# Side-chain swaps in a minibinder for dephospho-CoA kinase

The target was bacterial dephospho-CoA kinase: MVTILGITGGIGSGKSTASKILGELGAFVIDADVVGHKIYQPDTPAWREIVETFGDEVIASDRTIDRTKLGAIVFSAPEKLEALNKITHGKIYSYIQGQIDYIRAHDPNRVIAVEAAILLEAGWRSLVEALWVVVASEDVVINRLQTYKNMSEDQARARINAQMTNDERIAQADQVIWNNGELHDLQQAVETSWQRLNG

The starting binder was: SISEADLSPSARRMLRYLQREFEQFMDDHNDDDDLDENKKAFNKFFKKMFKLINDGDYSEDEKEVLKAFMSRMARAFGFLFGIDDE

Computed backbone of the complex, before any changes:
């Protein structure tokens, strides 16, 4: 019986909508994409490792991370961006694992849904027992980004091209949820897949 | 396709300009705690930079390299501000 479910998908796929539907069906949703603010606070493990890696100059007078100075360092050097990514991904992983452990100790039969855009890119497959991938065709995604995010087509394509492809995500999925249609279609697909978790 | 090392002098000047503009954008928004407003401002900034690339006299291969640089910056922006784009 699967109790830890991963939900991922590309930009504009509808991943967050699918996770919201899972929450309404009874899953406890952990949104990994909003964890970053918490791990960068002064004296956290991530904060200390950033200071050790990049030096004191990236710290403002109030001891918070100076985003401008850190940004300038990592934008000019791909290896430094990679170093920052490794620090952050490891700390987010640990935070999510802690939340999973807490929920399982208090509600061991509750389905936990870990929603993360970078789940596959960060190597977090080991956090979850099964992976659902929400997919929309490129044309649908471009239209959504233009309509709801006010992006130009070129901007939308650049964002899509910076990510893992749909084919790469599908190859790693235990369940693919197509979201090319309306909300009702997505809701039905999520509900159907949810019922299979209990069978 | 070509790498950043293969850019003409004019395209390389544009690359440095894009980097400076991004650094200025970061400086302008360093202390802003409104994540939704930061995302909107970045999307507007990003759209402006893409227009400058498209309007410039660069080969299609060079435009691709310049846009890939902007895509890397967008990824770093989301990472640095803890903002993800659905």
């Amino acid at each position: 019986m699967v109790t830890i479910l991963g939900i991922t998908g590309g930009i504009g796929s509808g991943k967050s909508t699918a996770s919201k539907i899972l929450g309404e069906l009874g899953a406890f949703v952990i949104d990994a994409d909003v964890v970053g603010h918490k791990i960068y606070q002064p004296d956290t493990p991530a904060w200390r490792e950033i200071v050790e890696t990049f030096g004191d100059e990236v710290i403002a007078s109030d001891r918070t991370i100076d985003r401008t100075k850190l940004g300038a360092i990592v934008f000019s050097a791909p290896e430094k961006l990679e170093a920052l990514n490794k620090i952050t991904h490891g700390k987010i992983y640990s935070y999510i694992q802690g939340q999973i452990d807490y929920i399982r100790a208090h509600d061991p039969n509750r389905v936990i849904a870990v929603e993360a855009a970078i789940l596959l890119e960060a190597g977090w497959r080991s956090l979850v027992e099964a992976l659902w991938v929400v997919v929309a065709s490129e044309d649908v995604v471009i239209n959504r980004l233009q309509t709801y995010k006010n992006m130009s087509e070129d901007q939308a394509r650049a964002r899509i091209n910076a990510q893992m492809t749909n084919d790469e995500r599908i190859a790693q999925a235990d369940q693919v949820i197509w979201n090319n249609g309306e909300l009702h279609d997505l809701q039905q697909a999520v509900e159907t897949s949810w019922q299979r978790l209990n069978g | 396709s070509i790498s950043e090392a293969d850019l003409s002098p004019s395209a390389r000047r544009m690359l440095r300009y894009l980097q400076r503009e991004f650094e200025q954008f970061m400086d302008d928004h360093n202390d802003d705690d409104d994540l939704d407003e930061n995302k909107k401002a970045f999307n507007k900034f990003f759209k402006k930079m893409f227009k400058l690339i498209n309007d410039g006299d660069y080969s299609e291969d060079e435009k691709e390299v310049l846009k890939a640089f902007m895509s890397r910056m967008a990824r770093a922006f989301g990472f640095l501000f803890g903002i993800d784009d659905e």

All structures and outcomes here were computed predictions, not laboratory measurements.

## Phe22Arg and Asp85Tyr

Binder Phe22, in helix 1, rested against target Phe75, while loop residue Asp85 touched target Ile11 and formed a salt bridge with target Arg159. The binder with Phe22Arg and Asp85Tyr was predicted to be comparable to the starting design, which remained the running best.

Arg22 still met target Phe75, and Tyr85 lay against target Arg159. New packing may have offset the lost salt bridge, though neither swap was tested alone.

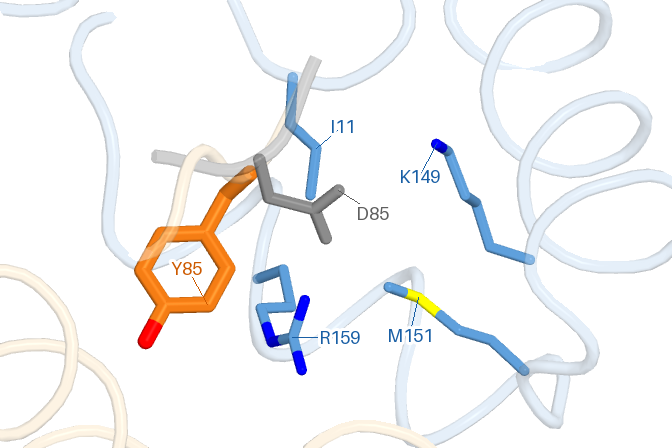
Asp85Tyr, with the old side chain gray, the new one orange, and target Ile11, Lys149, Met151 and Arg159 blue. Only one of the repeated predictions is pictured each time, with dashes for its possible hydrogen bonds; a bond that most other predictions lack is treated as absent in the text.

## Phe46Asp

Phe46, in the binder's helix 2, leaned on target Gln155. Phe46Asp appeared to improve predicted binding, and this mutant became the running best.

Asp46 kept that contact, hydrogen-bonded to target Gln155 and formed a salt bridge with target Arg159. A carboxylate probably suited these polar neighbors better than a nonpolar ring.

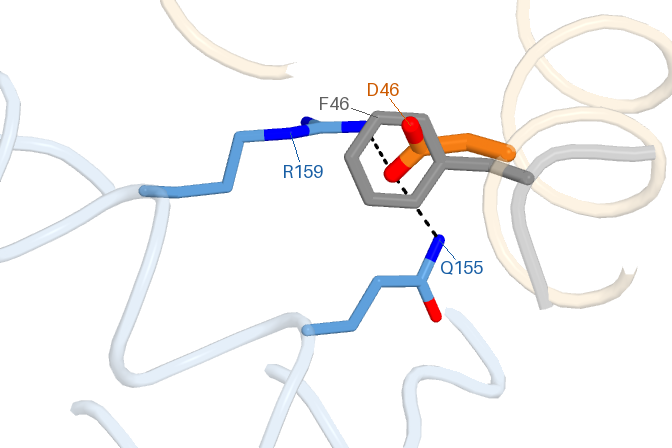
Phe46Asp beside target Gln155 and Arg159.

## Phe42Asp and Phe81Gln

Binder Phe42, in helix 2, only grazed target Arg159, and Phe81, in helix 3, lay against target Arg67. Together, Phe42Asp and Phe81Gln yielded a far looser predicted binder than the running best and were dropped.

The mutant could not be placed reliably on the target, so no contacts explained the loss. Removing aromatic bulk may have harmed the interface or the binder's fold, but neither swap could be blamed individually.

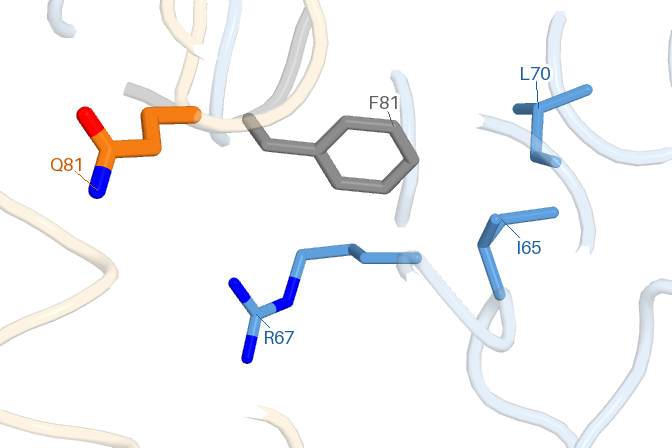
Phe81Gln with target Ile65, Arg67 and Leu70.

## Asp31Ser and Arg75Lys

Binder loop residue Asp31 had no consistent target partner, and Arg75, in helix 3, just brushed target Ala162. In predicted binding, Asp31Ser with Arg75Lys was neither a gain nor a loss, and the running best stood.

Neither new residue held a lasting target contact, suggesting that these positions contributed little in this pose.

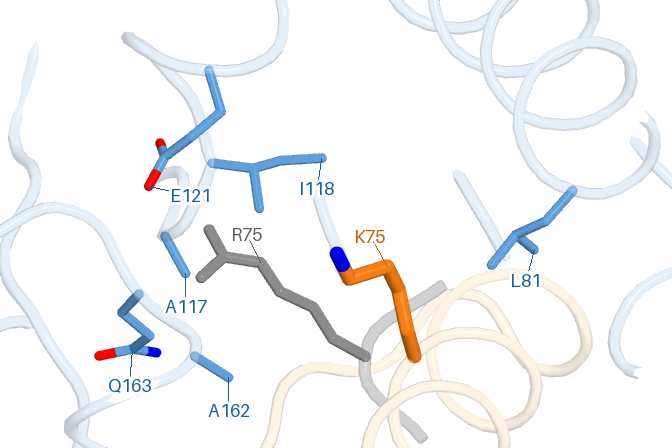
Arg75Lys among target Leu81, Ile118, Glu121 and Ala162.

## Met73Tyr

Binder Met73, in helix 3, sat against target Phe75. The Met73Tyr mutant was a comparable predicted hit to the running best and was not kept.

Tyr73 touched target Phe75 and also reached target Leu81. Either side chain apparently covered this hydrophobic patch adequately.

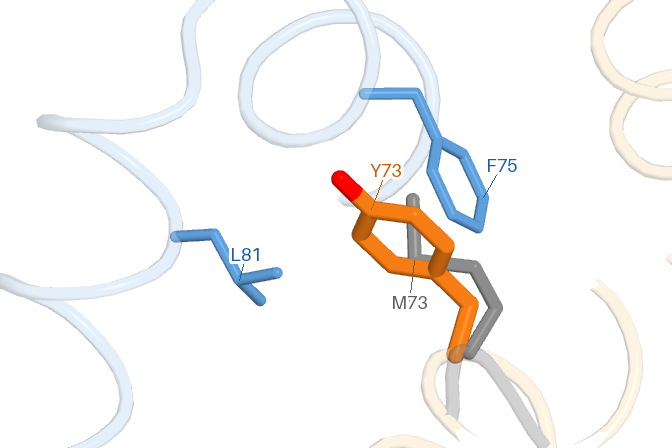
Met73Tyr near target Phe75 and Leu81.

## Asp27Ser

Binder Asp27, in helix 1, touched target Thr68 and hydrogen-bonded to it through the binder backbone. Asp27Ser appeared to have no effect on modelled binding, so aspartate stayed.

Ser27 lost the packing but preserved the hydrogen bond. Backbone bonds need no particular side chain, which may explain the tolerance.

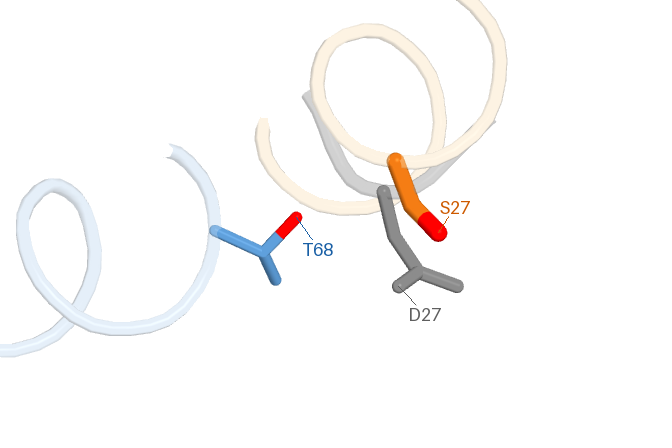
Asp27Ser next to target Thr68.

## Glu86Ser

The binder's terminal Glu86 made only glancing contact with target Ile11, Gly12, Leu145 and Lys149. Glu86Ser yielded a binder predicted to be equivalent to the running best and was set aside.

Ser86 hydrogen-bonded to target Lys15. At a presumably mobile chain end, that bond may have offered little over bonding to water.

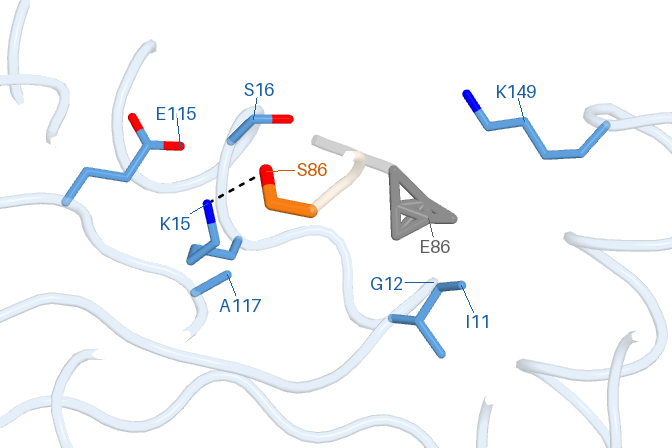
Glu86Ser with target Ile11, Gly12, Lys15 and Lys149.

## Asp46Trp

Binder Asp46 held target Gln155 through packing and a hydrogen bond, and target Arg159 through a salt bridge. In computed binding, Asp46Trp was a step backward from the running best, so Asp46 remained.

No dependable pose emerged to show new contacts. Still, both tryptophan and phenylalanine had fared worse than aspartate here, suggesting a preference for a small acid over a bulky ring.

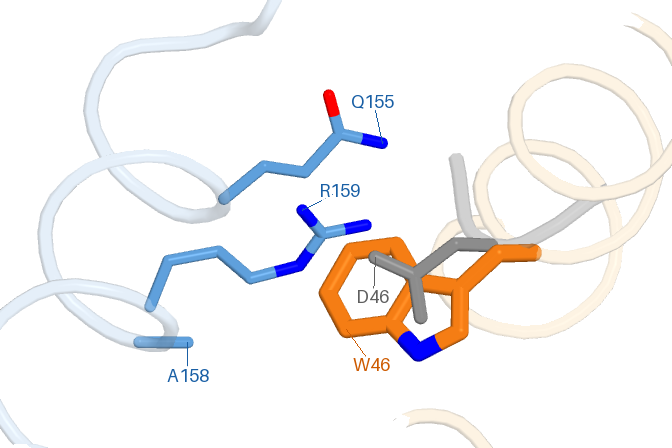
Asp46Trp with target Gln155, Ala158 and Arg159.

## Asp84Asn

Binder Asp84, in the terminal loop, sat close to another negative charge, target Asp33. The binder with Asp84Asn was predicted to roughly match the running best and was not adopted.

Asn84 replaced the repulsion with a hydrogen bond to target Asp33. Elsewhere, binder Asp32 lost a salt bridge to target Arg67 while backbone hydrogen bonds formed there, so the changes may have balanced out.

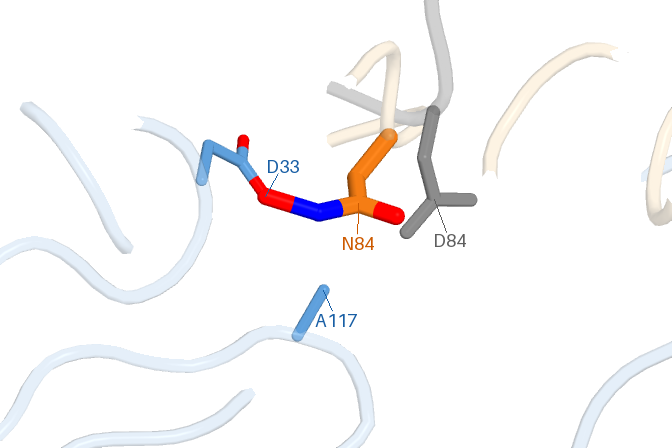
Asp84Asn near target Asp33 and Ala117.

## Phe79Ile

In the running best, Phe79 of helix 3 contacted target Ala32, Asp33, Ile92 and Ile118. Phe79Ile appeared to strengthen predicted binding and was carried forward.

Ile79 nestled against target Leu81, Leu84 and Asn85, and its backbone hydrogen-bonded to target Tyr40. Binder Asn30 also gained hydrogen bonds with target Asp66 and Arg67. The smaller, branched side chain probably fitted the leucine patch better and let the binder settle.

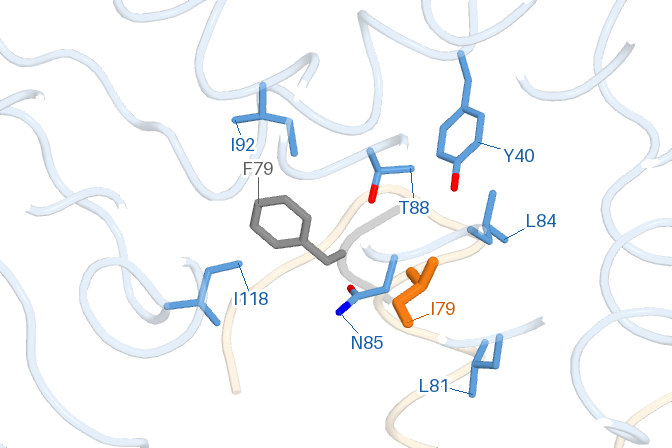
Phe79Ile among target Tyr40, Leu81, Leu84, Asn85, Ile92 and Ile118.

## Phe81Asn

The ring of binder Phe81, in helix 3, rested on target Arg67. Phe81Asn yielded a looser predicted binder than the running best and was discarded.

Asn81 made a backbone hydrogen bond to target His37 but no longer touched target Arg67, which also lost its bond to the backbone of binder Asp32. An amide probably could not replace a broad ring against arginine, consistent with the earlier mutant containing Phe81Gln.

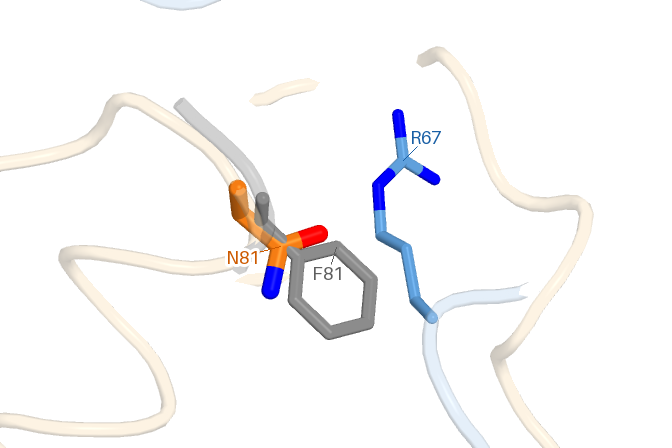
Phe81Asn beside target Arg67.

## Glu23Phe and Met26Leu

In the binder's helix 1, Glu23 scarcely reached target Thr68, and Met26 lay against target Arg67. In predicted binding, Glu23Phe with Met26Leu was an improvement, and both entered the running best.

Phe23 covered target Gly71, Ala72 and Phe75, while Leu26 met target Thr68. Binder Lys39 also gained a salt bridge with target Asp33. Glycine and alanine leave a flat helix surface that plausibly suited a ring, but the credit could not be divided between the swaps.

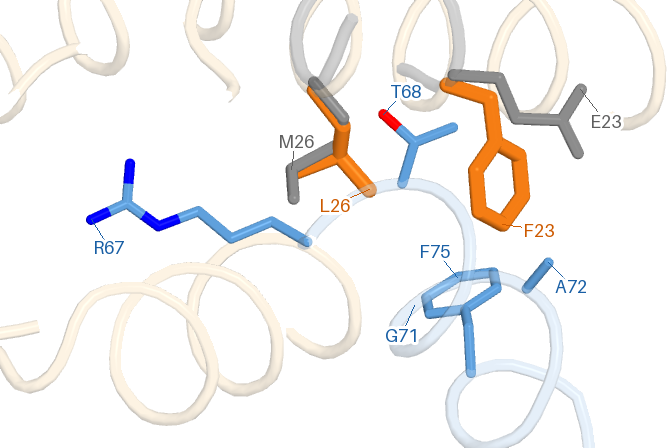
Glu23Phe and Met26Leu with target Arg67, Thr68, Gly71, Ala72 and Phe75.

## Asp32Ser

Binder loop residue Asp32 hydrogen-bonded through its backbone to target Arg67. The Asp32Ser mutant was computed to bind comparably to the running best, which stayed unchanged.

Ser32 made the same bond, so the negative charge seemed dispensable.

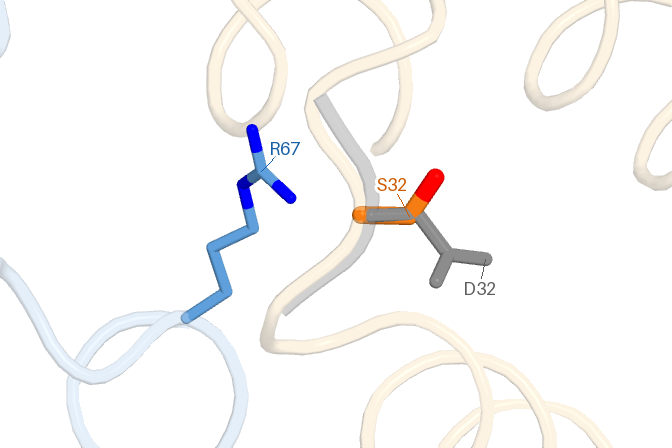
Asp32Ser next to target Arg67.

## Lys47Ile

Binder Lys47, in helix 2, hydrogen-bonded to the side chain and backbone of target Asn150 and lay along target Asn150, Met151 and Gln155. Lys47Ile appeared to leave predicted binding unchanged, and lysine was retained.

Ile47 kept the packing without the hydrogen bonds, while binder Asn43 lost a bond to target Gln155 and gained one to the backbone of target Lys149. Packing may have mattered more here than the lysine's amino group.

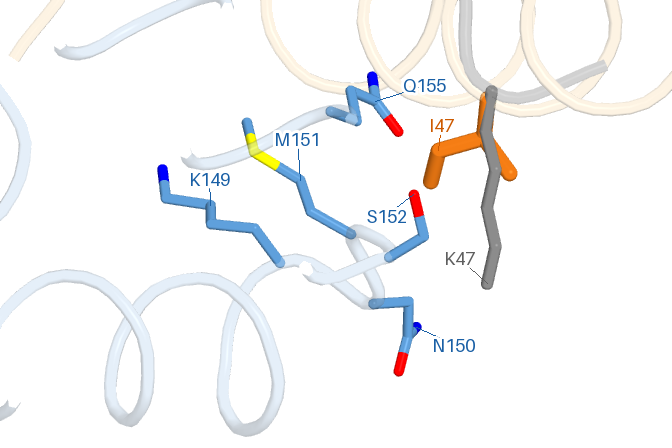
Lys47Ile with target Lys149, Asn150, Met151, Ser152 and Gln155.

## Ala76Leu

Binder Ala76, in helix 3, touched target Phe75 and Leu81. Ala76Leu yielded a binder modelled as equivalent to the running best and was not carried forward.

Leu76 touched only target Phe75, which lost its contacts with binder Phe22 and Arg72. The larger side chain may simply have displaced its neighbors.

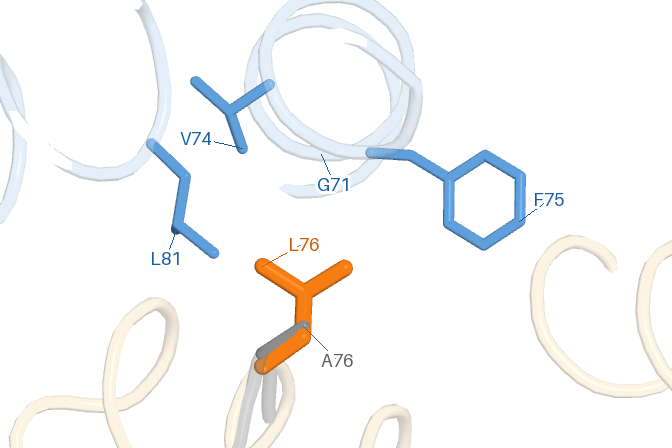
Ala76Leu among target Gly71, Val74, Phe75 and Leu81.

## Glu86Phe

In the running best, terminal Glu86 now formed a salt bridge with target Arg159. In predicted binding, Glu86Phe was an improvement over that design and was kept.

Phe86 lay against target Arg159 and hydrogen-bonded to it through the binder backbone. The backbones of binder Phe81 and Gly82 also gained bonds to target His37, although binder Asp85 approached the like charge of target Glu115. Since serine had made no difference in an earlier background, the ring probably mattered more than removal of the charge.

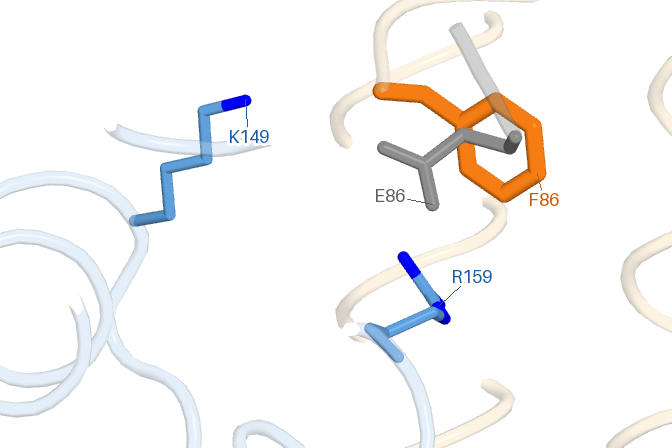
Glu86Phe near target Lys149 and Arg159, with the old binder overlaid on the new pose.

## The overall best design

The best design carried Glu23Phe, Met26Leu, Phe46Asp, Phe79Ile and Glu86Phe. It was predicted to bind far better than the start, with a confidently modelled interface.

Its sequence was: SISEADLSPSARRMLRYLQREFFQFLDDHNDDDDLDENKKAFNKFDKKMFKLINDGDYSEDEKEVLKAFMSRMARAFGILFGIDDF

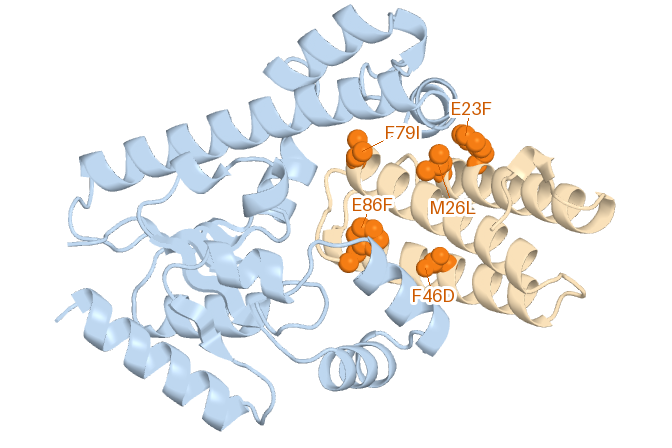
The whole final complex, with the target pale blue, the binder pale orange and side chains that differ from the start as orange spheres.

## What this target wants from a binder

The predictions favored hydrophobic cover for the target helices spanning Thr68 to Asn85. Binder position 79 did better with isoleucine than phenylalanine, and Phe23 and Leu26 helped as a pair. Binder Phe22, Met73 and Ala76 surrounded target Phe75, where extra bulk at 73 or 76 added nothing evident.

Around the target's arginines, the predictions favored a small acid at binder position 46, facing target Gln155 and Arg159, and aromatic rings at binder positions 81 and 86, against target Arg67 and Arg159 respectively.

They disfavored a large ring at binder position 46 and a polar amide at 81, with the largest loss when Phe81Gln accompanied Phe42Asp. The swaps tried at binder positions 27, 31, 32, 47, 75 and 84 were tolerated without benefit, and a new hydrogen bond alone did not ensure tighter predicted binding.